Designing a nanobody against a Bacteroidales acyltransferase

The target is an acyltransferase from Bacteroidales, or possibly one domain of it. The site lies near the C-terminal end of the sequence, where strands and loops present a mix of nonpolar and charged side chains.

Target sequence: MYQFTRFFQLRRKMMQIVMLHINPIKFALYGIKLGKQPRICNHVYLHVHPKSSVTIGDSFTMTSGENFNPLCRNIQGTIYAEREDTVIKIGNHVGMSSTCLWAKREIIIDDHVNIGGDCIIMDSDAHNLDWHVRDSGEMFDATTTMDVHTAACKPIHIGSHVLIGARCIILKGVTIGRGSVIAAGSVVTKSIPENVIAGGNPCRVIKPLDV

Starting nanobody: EVQLVESGGGLVQPGGSLRLSCAASGRIFKVLNLAWYRQAPGKGRELVAGIFWDGDTDYADSVKGRFTISRDNAKNTLYLQMNSLRPEDTAVYYCAAGWSLIDPEDLYNPELFDYWGQGTLVTVSS

Co-folded model of the target and the binder:
């Protein structure tokens, strides 16, 4: 290995150590209740409404951006709690890489969940499905369109010990039952029972797990 | 492997009631989506009612209000309560199970069901 490659790796490690110490403070300043022994690597995009509730349990691991998960390249992880009554609740021993959590209503992740690189978990359509509303230009208030305001949202719940493969999309109203495995690249549009392997777009049960 | 065995068929007068049962083997019953199908003489199989692993139900229009589908995960058993029976309900009734169904419209696609019972005959006549 060339000496220049080693020097570059040393600088990466030093930045990683700095961010590991900064991130718990940053999360606290955004009002996130964070448990013991977090490992939050690199910059995470945070958008936390002051009246929302974001709680994270013990031993939380999150990697973000460059030089961590090769599947993610430079994609930044995101925790986005949009509204005053929005709830994001993450249990103990949860790990994720460059995951986007975008909640308008509620996202609950139970204990021992692992989420693969570059997943999207969003509990809303973000927009109204009726194009007449989208094109109307009608405002709900001074800053919010009727399109965005009336977009459907429904809570998401990821059960304990779930494994989610890389580049999965989890859509509004989905419950993933405990112990299930979601294959990489899946789009989960409907709830998944416990202890199964599921995959595809739309995501379907592939086979039960005998556990 | 799941084996399905129907019971409870028989002869009944119009306006009467019957309760069909489908006993399932194996440990995966709770993750299965289940349905009752029927086949009248000279006709194809048609959906009667379906019940998903999470308890959501769907009924064919011809039986709504008269038939009730239910499941007991502790007993690995699917039920069909048939009330106000009519002669046109005469058919062989089949229990079906599958895990890949996600929408109510999937209940109408018999190819999505992985397991089928042998059937039980229901005859409605005076």
């Amino acid at each position: 290995m060339y000496q220049f490659t080693r020097f570059f790796q040393l600088r990466r490690k030093m930045m990683q150590i700095v961010m590991l110490h900064i991130n718990p403070i940053k999360f606290a300043l955004y009002g996130i209740k964070l448990g013991k022994q977090p490992r939050i690597c690199n910059h995470v995009y945070l958008h936390v409404h002051p009246k929302s509730s974001v709680t994270i349990g013990d031993s939380f691991t999150m990697t973000s951006g460059e030089n961590f998960n090769p599947l993610c390249r430079n994609i930044q992880g995101t925790i986005y709690a949009e509204r005053e009554d929005t709830v994001i609740k993450i249990g103990n021993h949860v790990g994720m890489s460059s995951t986007c959590l975008w909640a308008k209503r509620e996202i609950i992740i139970d204990d021992h969940v692992n989420i693969g690189g570059d997943c999207i978990i969003m509990d809303s359509d973000a927009h109204n499905l009726d194009w007449h509303v989208r094109d109307s230009g009608e405002m709900f208030d001074a800053t919010t369109t009727m399109d965005v305001h009336t977009a459907a949202c429904k809570p998401i719940h990821i059960g304990s010990h779930v494994l989610i493969g890389a580049r999965c999309i989890i859509l509004k109203g989905v419950t993933i039952g405990r112990g299930s495995v979601i294959a990489a690249g899946s789009v989960v549009t409907k709830s998944i029972p416990e202890n199964v392997i599921a995959g595809g777009n739309p995501c379907r049960v592939i086979k039960p797990l005998d556990v | 492997e799941v084996q399905l065995v129907e019971s409870g068929g028989g002869l009944v007068q119009p306006g009467g009631s019957l309760r069909l049962s489908c006993a399932a083997s194996g440990r995966i019953f709770k993750v299965l989506n289940l349905a009752w199908y029927r086949q009248a003489p000279g006709k194809g199989r048609e959906l009667v009612a379906g019940i998903f692993w999470d308890g959501d139900t769907d009924y064919a229009d011809s039986v709504k209000g008269r038939f009730t589908i239910s499941r007991d995960n502790a007993k690995n058993t699917l039920y069909l309560q048939m009330n106000s029976l009519r002669p046109e309900d005469t058919a062989v009734y089949y229990c079906a199970a599958g895990w890949s169904l996600i929408d109510p419209e999937d209940l109408y696609n018999p190819e999505l069901f992985d397991y089928w019972g042998q059937g039980t005959l229901v005859t409605v006549s005076s």

Numbering is sequential along each chain and follows no antibody scheme. All structures and effects on binding here are computational predictions, not measurements.

In the starting binder's CDR1, Arg27 and Lys30 form salt bridges with the target's Asp210 and Glu194, while Ile28 and Val31 lie against target Pro208. CDR2 contributes Trp53, and CDR3 contributes Trp99, Ser100, Ile102, Asp103 and Asp106. Each trial mutates the baseline, the best design so far, and only improvements carry forward.

Does the I102T variant gain or lose affinity compared with the baseline? It is predicted to lose a great deal. In CDR3, Ile102 rests against the target's Lys190, Pro202 and Arg204. With the smaller, more polar threonine, the binder cannot be placed reliably, suggesting that this patch needs nonpolar bulk.

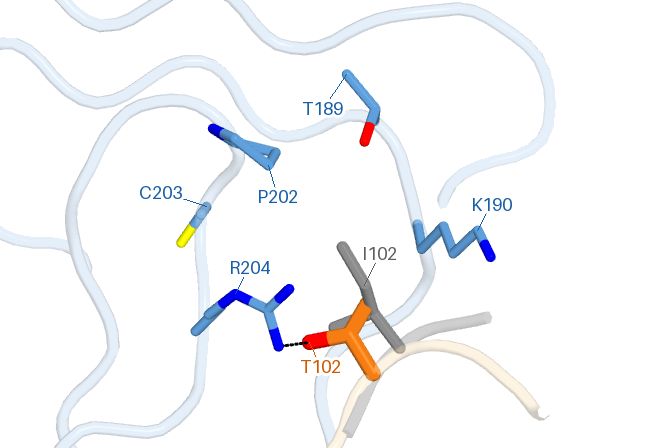
I102T, with the old side chain in gray, the new one in orange and target residues, including Lys190, Pro202 and Arg204, in blue. The close-ups each come from a single predicted structure, whose polar contacts are dashed; the text goes by what most predictions agree on, which may be fewer bonds.

Would you keep I102K or drop it? Drop it; predicted binding suffers badly. Isoleucine's packing again gives way to an uncertain binding arrangement. Lysine is long enough, but its positive charge is probably unwelcome beside the target's Lys190 and Arg204.

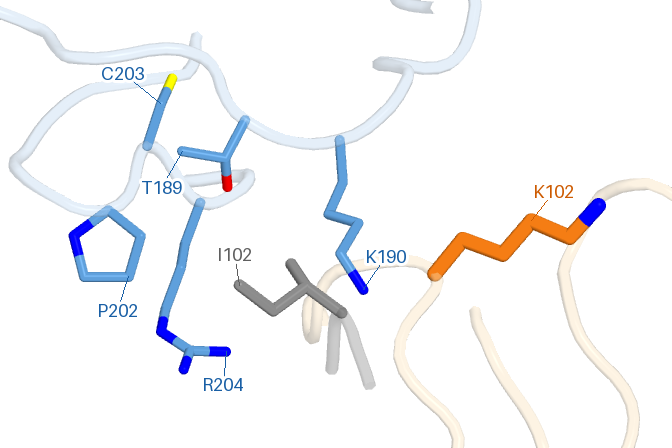
I102K beside target Lys190, Pro202 and Arg204.

Is W53Y predicted to strengthen or weaken binding? It is predicted to weaken it sharply. Trp53 in CDR2 covers the target's Ser191, Ile192 and Pro193, whereas the tyrosine variant finds no dependable fit. A smaller ring with a polar hydroxyl may suit this loop poorly.

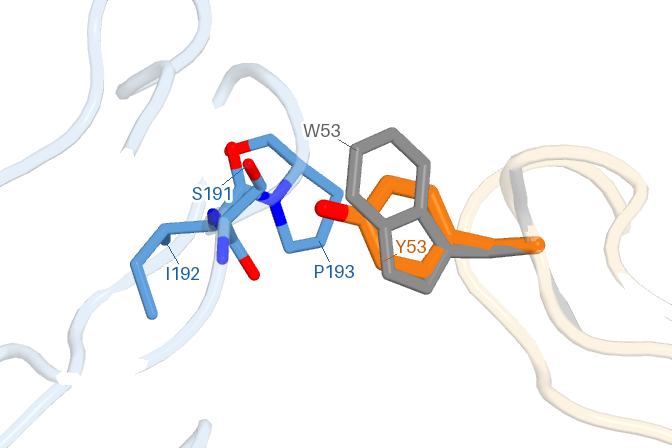
W53Y, laid onto the earlier design's pose, with target Ser191, Ile192 and Pro193.

Where does D103Q belong: stronger binder, weaker binder or no change? It is computed to be a much weaker binder. Asp103 in CDR3 forms a salt bridge with target Lys190. With neutral glutamine the binder's position becomes uncertain, which suggests that the charge pair helps anchor the loop.

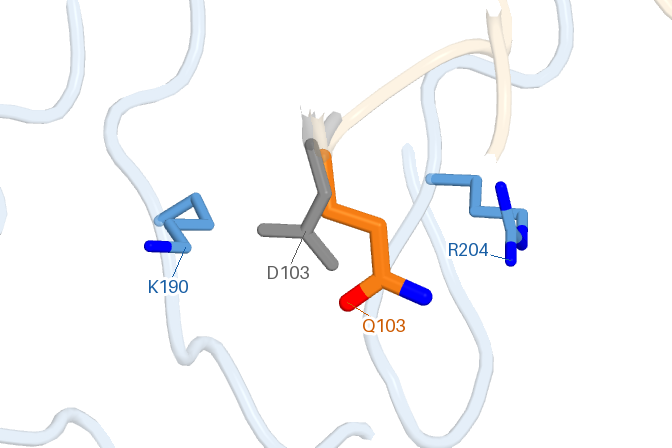
D103Q near target Lys190 and Arg204.

Does L112W gain or lose affinity for the target? It gains predicted affinity and becomes the baseline. Leu112 in CDR3 has no consistent contact, but tryptophan reaches target Arg204, and the binder's Ser100 gains a hydrogen bond to the backbone of target Val205. Broad aromatic rings often sit well against arginine, which may explain the gain.

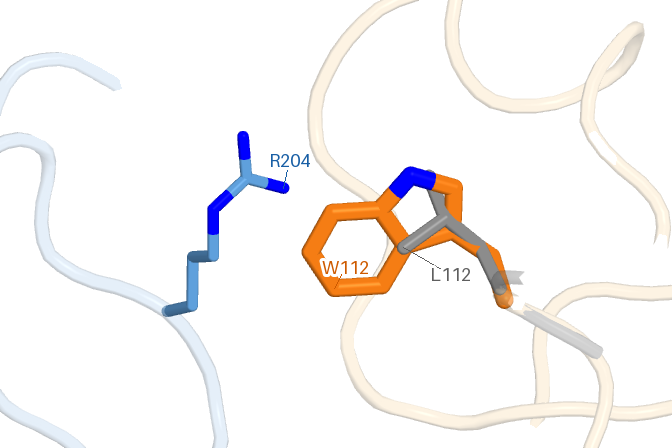
L112W beside target Arg204.

Should W53L be kept or dropped? Drop it; modelled binding falls steeply. Tryptophan spans the target loop from Ser191 to Pro193, but leucine yields no trustworthy arrangement of the complex. Being hydrophobic is apparently not enough at this CDR2 position.

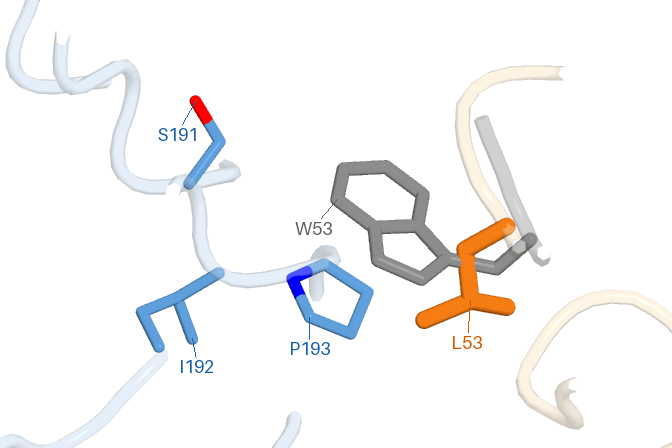
W53L, laid onto the earlier design's pose, with target Ser191, Ile192 and Pro193.

Would you expect D103I to strengthen or weaken binding? It is predicted to weaken it greatly. The salt bridge to target Lys190 disappears, and isoleucine only grazes that residue. Since polar and nonpolar neutral replacements both fare badly, the negative charge is probably what matters.

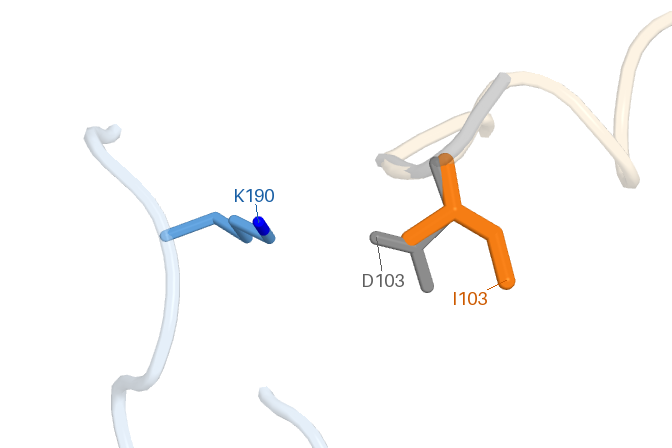
D103I beside target Lys190.

Does V31M make a stronger binder, a weaker binder or no difference? The prediction is a weaker binder. Val31 in CDR1 nestles among the target's Pro193, Val196 and Pro208, while methionine merely brushes these and neighboring Glu194 and Asn195. The binder's Ser100 gains packing against target Arg204, but its Trp99 loses a hydrogen bond to the backbone of target Ile206. The longer side chain may shift the fit.

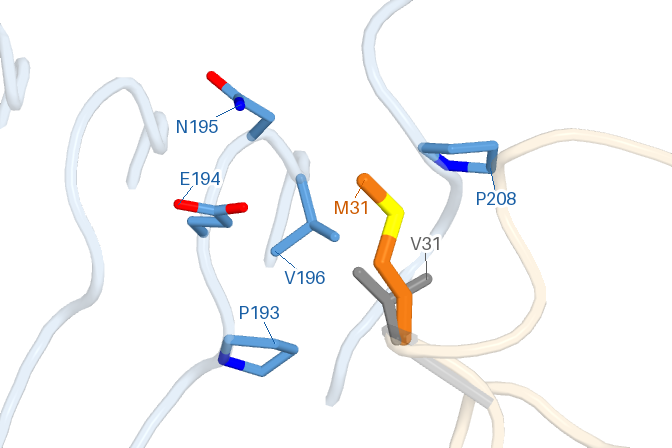
V31M among target Pro193, Glu194, Asn195, Val196 and Pro208.

Does I102M gain or lose affinity? Neither; predicted affinity is about the same, so isoleucine stays. In this baseline Ile102 contacts the target's Pro202 and Arg204, and methionine touches Lys190 as well. A flexible nonpolar chain seems an adequate substitute, though the added contact brings no clear benefit.

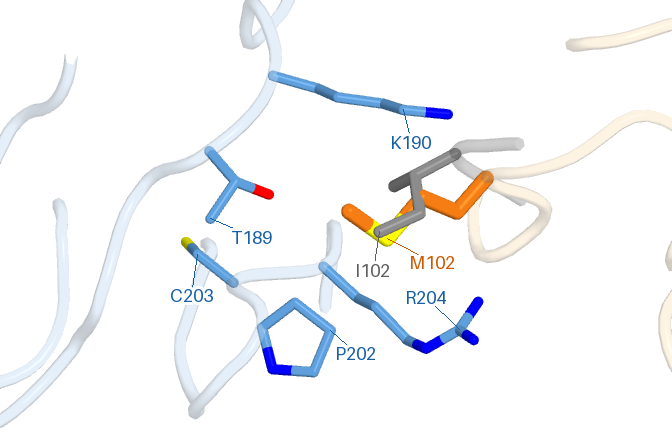
I102M beside target Lys190, Pro202 and Arg204.

Would you keep D114N or drop it? Keep it; predicted binding improves, and the mutation joins L112W in the baseline. It removes a negative charge from CDR3, but neither aspartate nor asparagine holds a lasting contact with the target, so the contacts do not explain the gain.

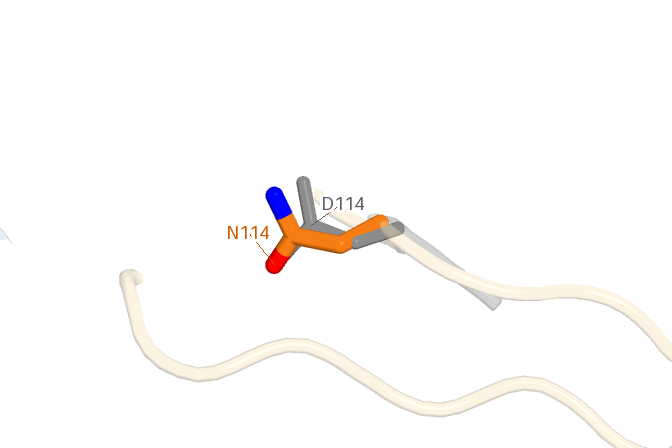
D114N, with no target residue close enough to be drawn.

Is I28M predicted to strengthen or weaken binding? It is predicted to weaken it. Both isoleucine and methionine at this CDR1 position lean on target Pro208, so no lost contact accounts for the result. The stiffer, branched isoleucine may simply fit the proline ring better.

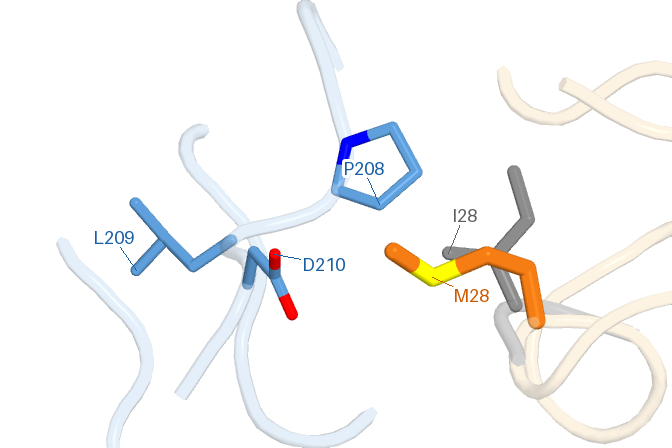
I28M near target Pro208, Leu209 and Asp210.

Which bin fits S100G: stronger binder, weaker binder or no change? No change is predicted, and serine stays. Glycine preserves this CDR3 position's backbone hydrogen bond to target Arg204 but gives up serine's bond to the backbone of target Val205. That second bond therefore seems dispensable.

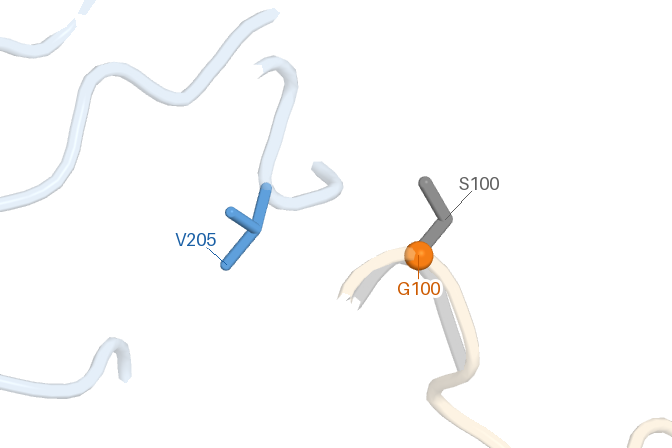
S100G beside target Val205.

Does S100W gain or lose affinity compared with the baseline? It suffers a large predicted loss. Tryptophan retains the backbone bond to target Arg204 and adds packing there, but lacks the bond to target Val205. Glycine lacks it too without harm, so the likelier problem is bulk so close to the target strand.

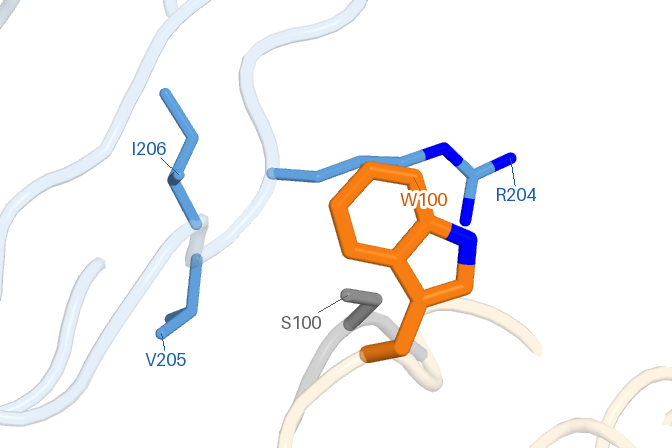
S100W alongside target Arg204, Val205 and Ile206.

Is R27K one to keep or drop? Either way, predicted binding hardly shifts, and the baseline retains arginine. Despite its salt bridge in the starting design, Arg27 in CDR1 has no stable partner in this baseline, and lysine only skims target Asp210. Both positive side chains seem peripheral to the interface.

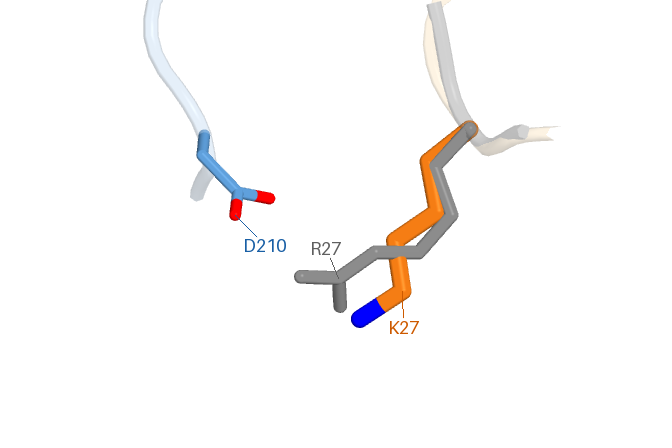
R27K near target Asp210.

Is I102F expected to strengthen or weaken binding? It is predicted to strengthen it, and it enters the baseline. Phenylalanine keeps isoleucine's contacts with the target's Pro202 and Arg204, and adds both packing and a backbone hydrogen bond with Lys190. Its flat ring plausibly suits the proline and the long hydrocarbon stems of lysine and arginine.

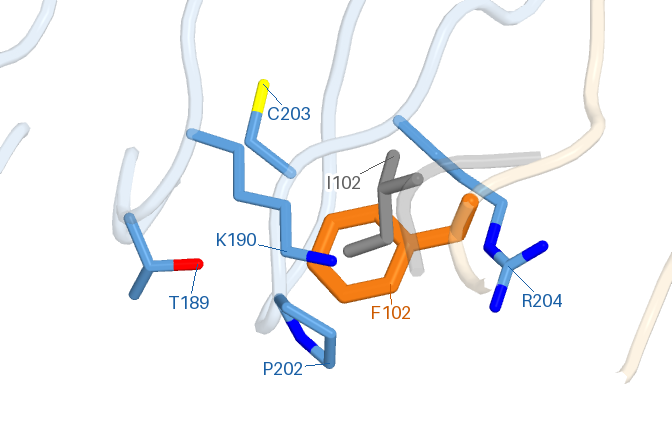
I102F beside target Lys190, Pro202 and Arg204.

How would you sort F102W: stronger binder, weaker binder or no change? It is modelled as a weaker binder. Tryptophan meets the same target residues, Lys190, Pro202 and Arg204, and keeps the backbone hydrogen bond. The contacts leave the loss unexplained, though the double ring may be larger than this patch comfortably accepts.

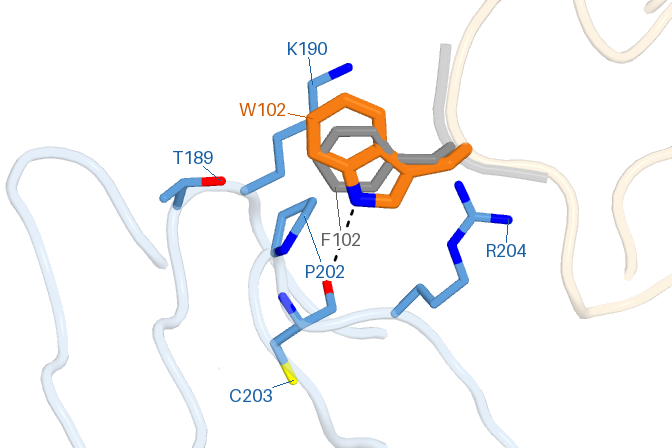
F102W beside target Lys190, Pro202 and Arg204.

Does W99V gain or lose affinity? It loses predicted affinity. Trp99 in CDR3 lies along the target's Val205, Lys207 and Pro208 and hydrogen bonds to the backbone of Ile206. Valine keeps only the Val205 and Pro208 contacts, and the binder's Val31 loses its packing against target Pro208. Tryptophan's reach and hydrogen-bonding ability probably both help.

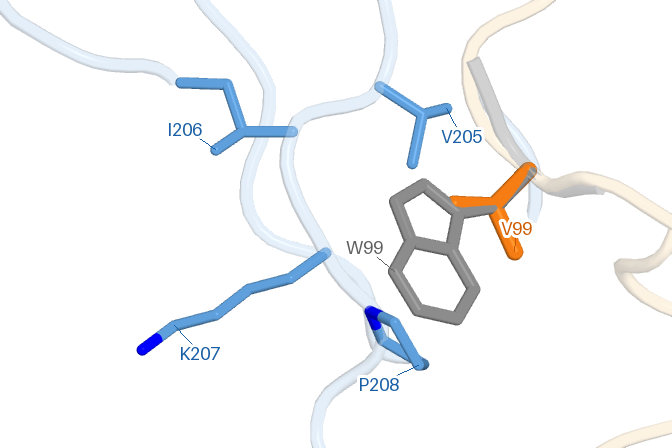
W99V alongside target Val205, Ile206, Lys207 and Pro208.

Would you keep W53F or drop it? Drop it; computed binding suffers. Phenylalanine still covers the target's Ser191, Ile192 and Pro193, as tryptophan does. Together with the tyrosine and leucine results, this suggests that the loop is best matched by tryptophan's broader ring system.

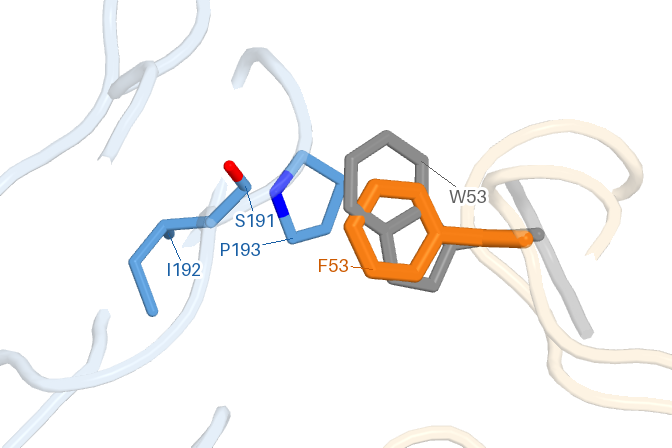
W53F beside target Ser191, Ile192 and Pro193.

The best design is L112W+D114N+I102F. Its predicted binding is far better than the starting nanobody's, with moderate confidence in the modelled interface.

Final sequence: EVQLVESGGGLVQPGGSLRLSCAASGRIFKVLNLAWYRQAPGKGRELVAGIFWDGDTDYADSVKGRFTISRDNAKNTLYLQMNSLRPEDTAVYYCAAGWSLFDPEDLYNPEWFNYWGQGTLVTVSS

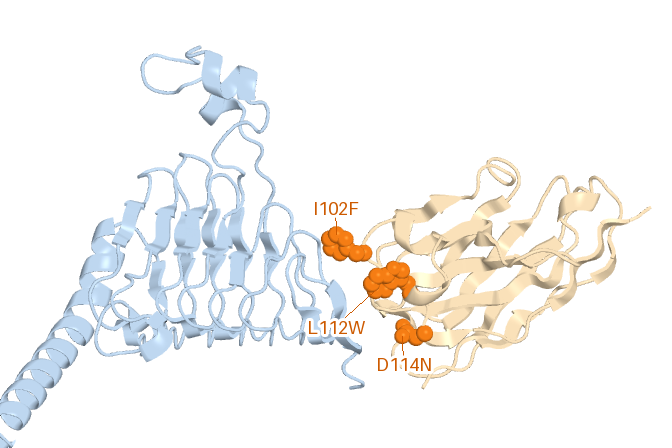
The final complex, with the target in pale blue, the binder in pale orange and the side chains changed by L112W+D114N+I102F as orange spheres.

Against this target, the predictions favor well-fitted nonpolar side chains supported by charge pairs. The binder's Trp53 covers the target loop from Ser191 to Pro193, its Trp99 follows the target strand from Val205 to Pro208, and its branched Ile28 and Val31 gather around target Pro208. Phenylalanine is the best residue tried at binder position 102, and tryptophan at 112 adds contact with target Arg204. Binder position 103 appears to need a negative charge opposite target Lys190, while asparagine is favored at 114 for unclear reasons. The salt bridges from binder Lys30 and Asp106 to target Glu194 and Arg204 are present but untested.

The predictions disfavor polar or positive residues at binder position 102, neutral ones at 103, smaller replacements for Trp53 or Trp99, and methionine at 28 or 31. They favor extra bulk only where it seems to fit: position 100 does best kept small, and position 102 prefers phenylalanine to the larger tryptophan.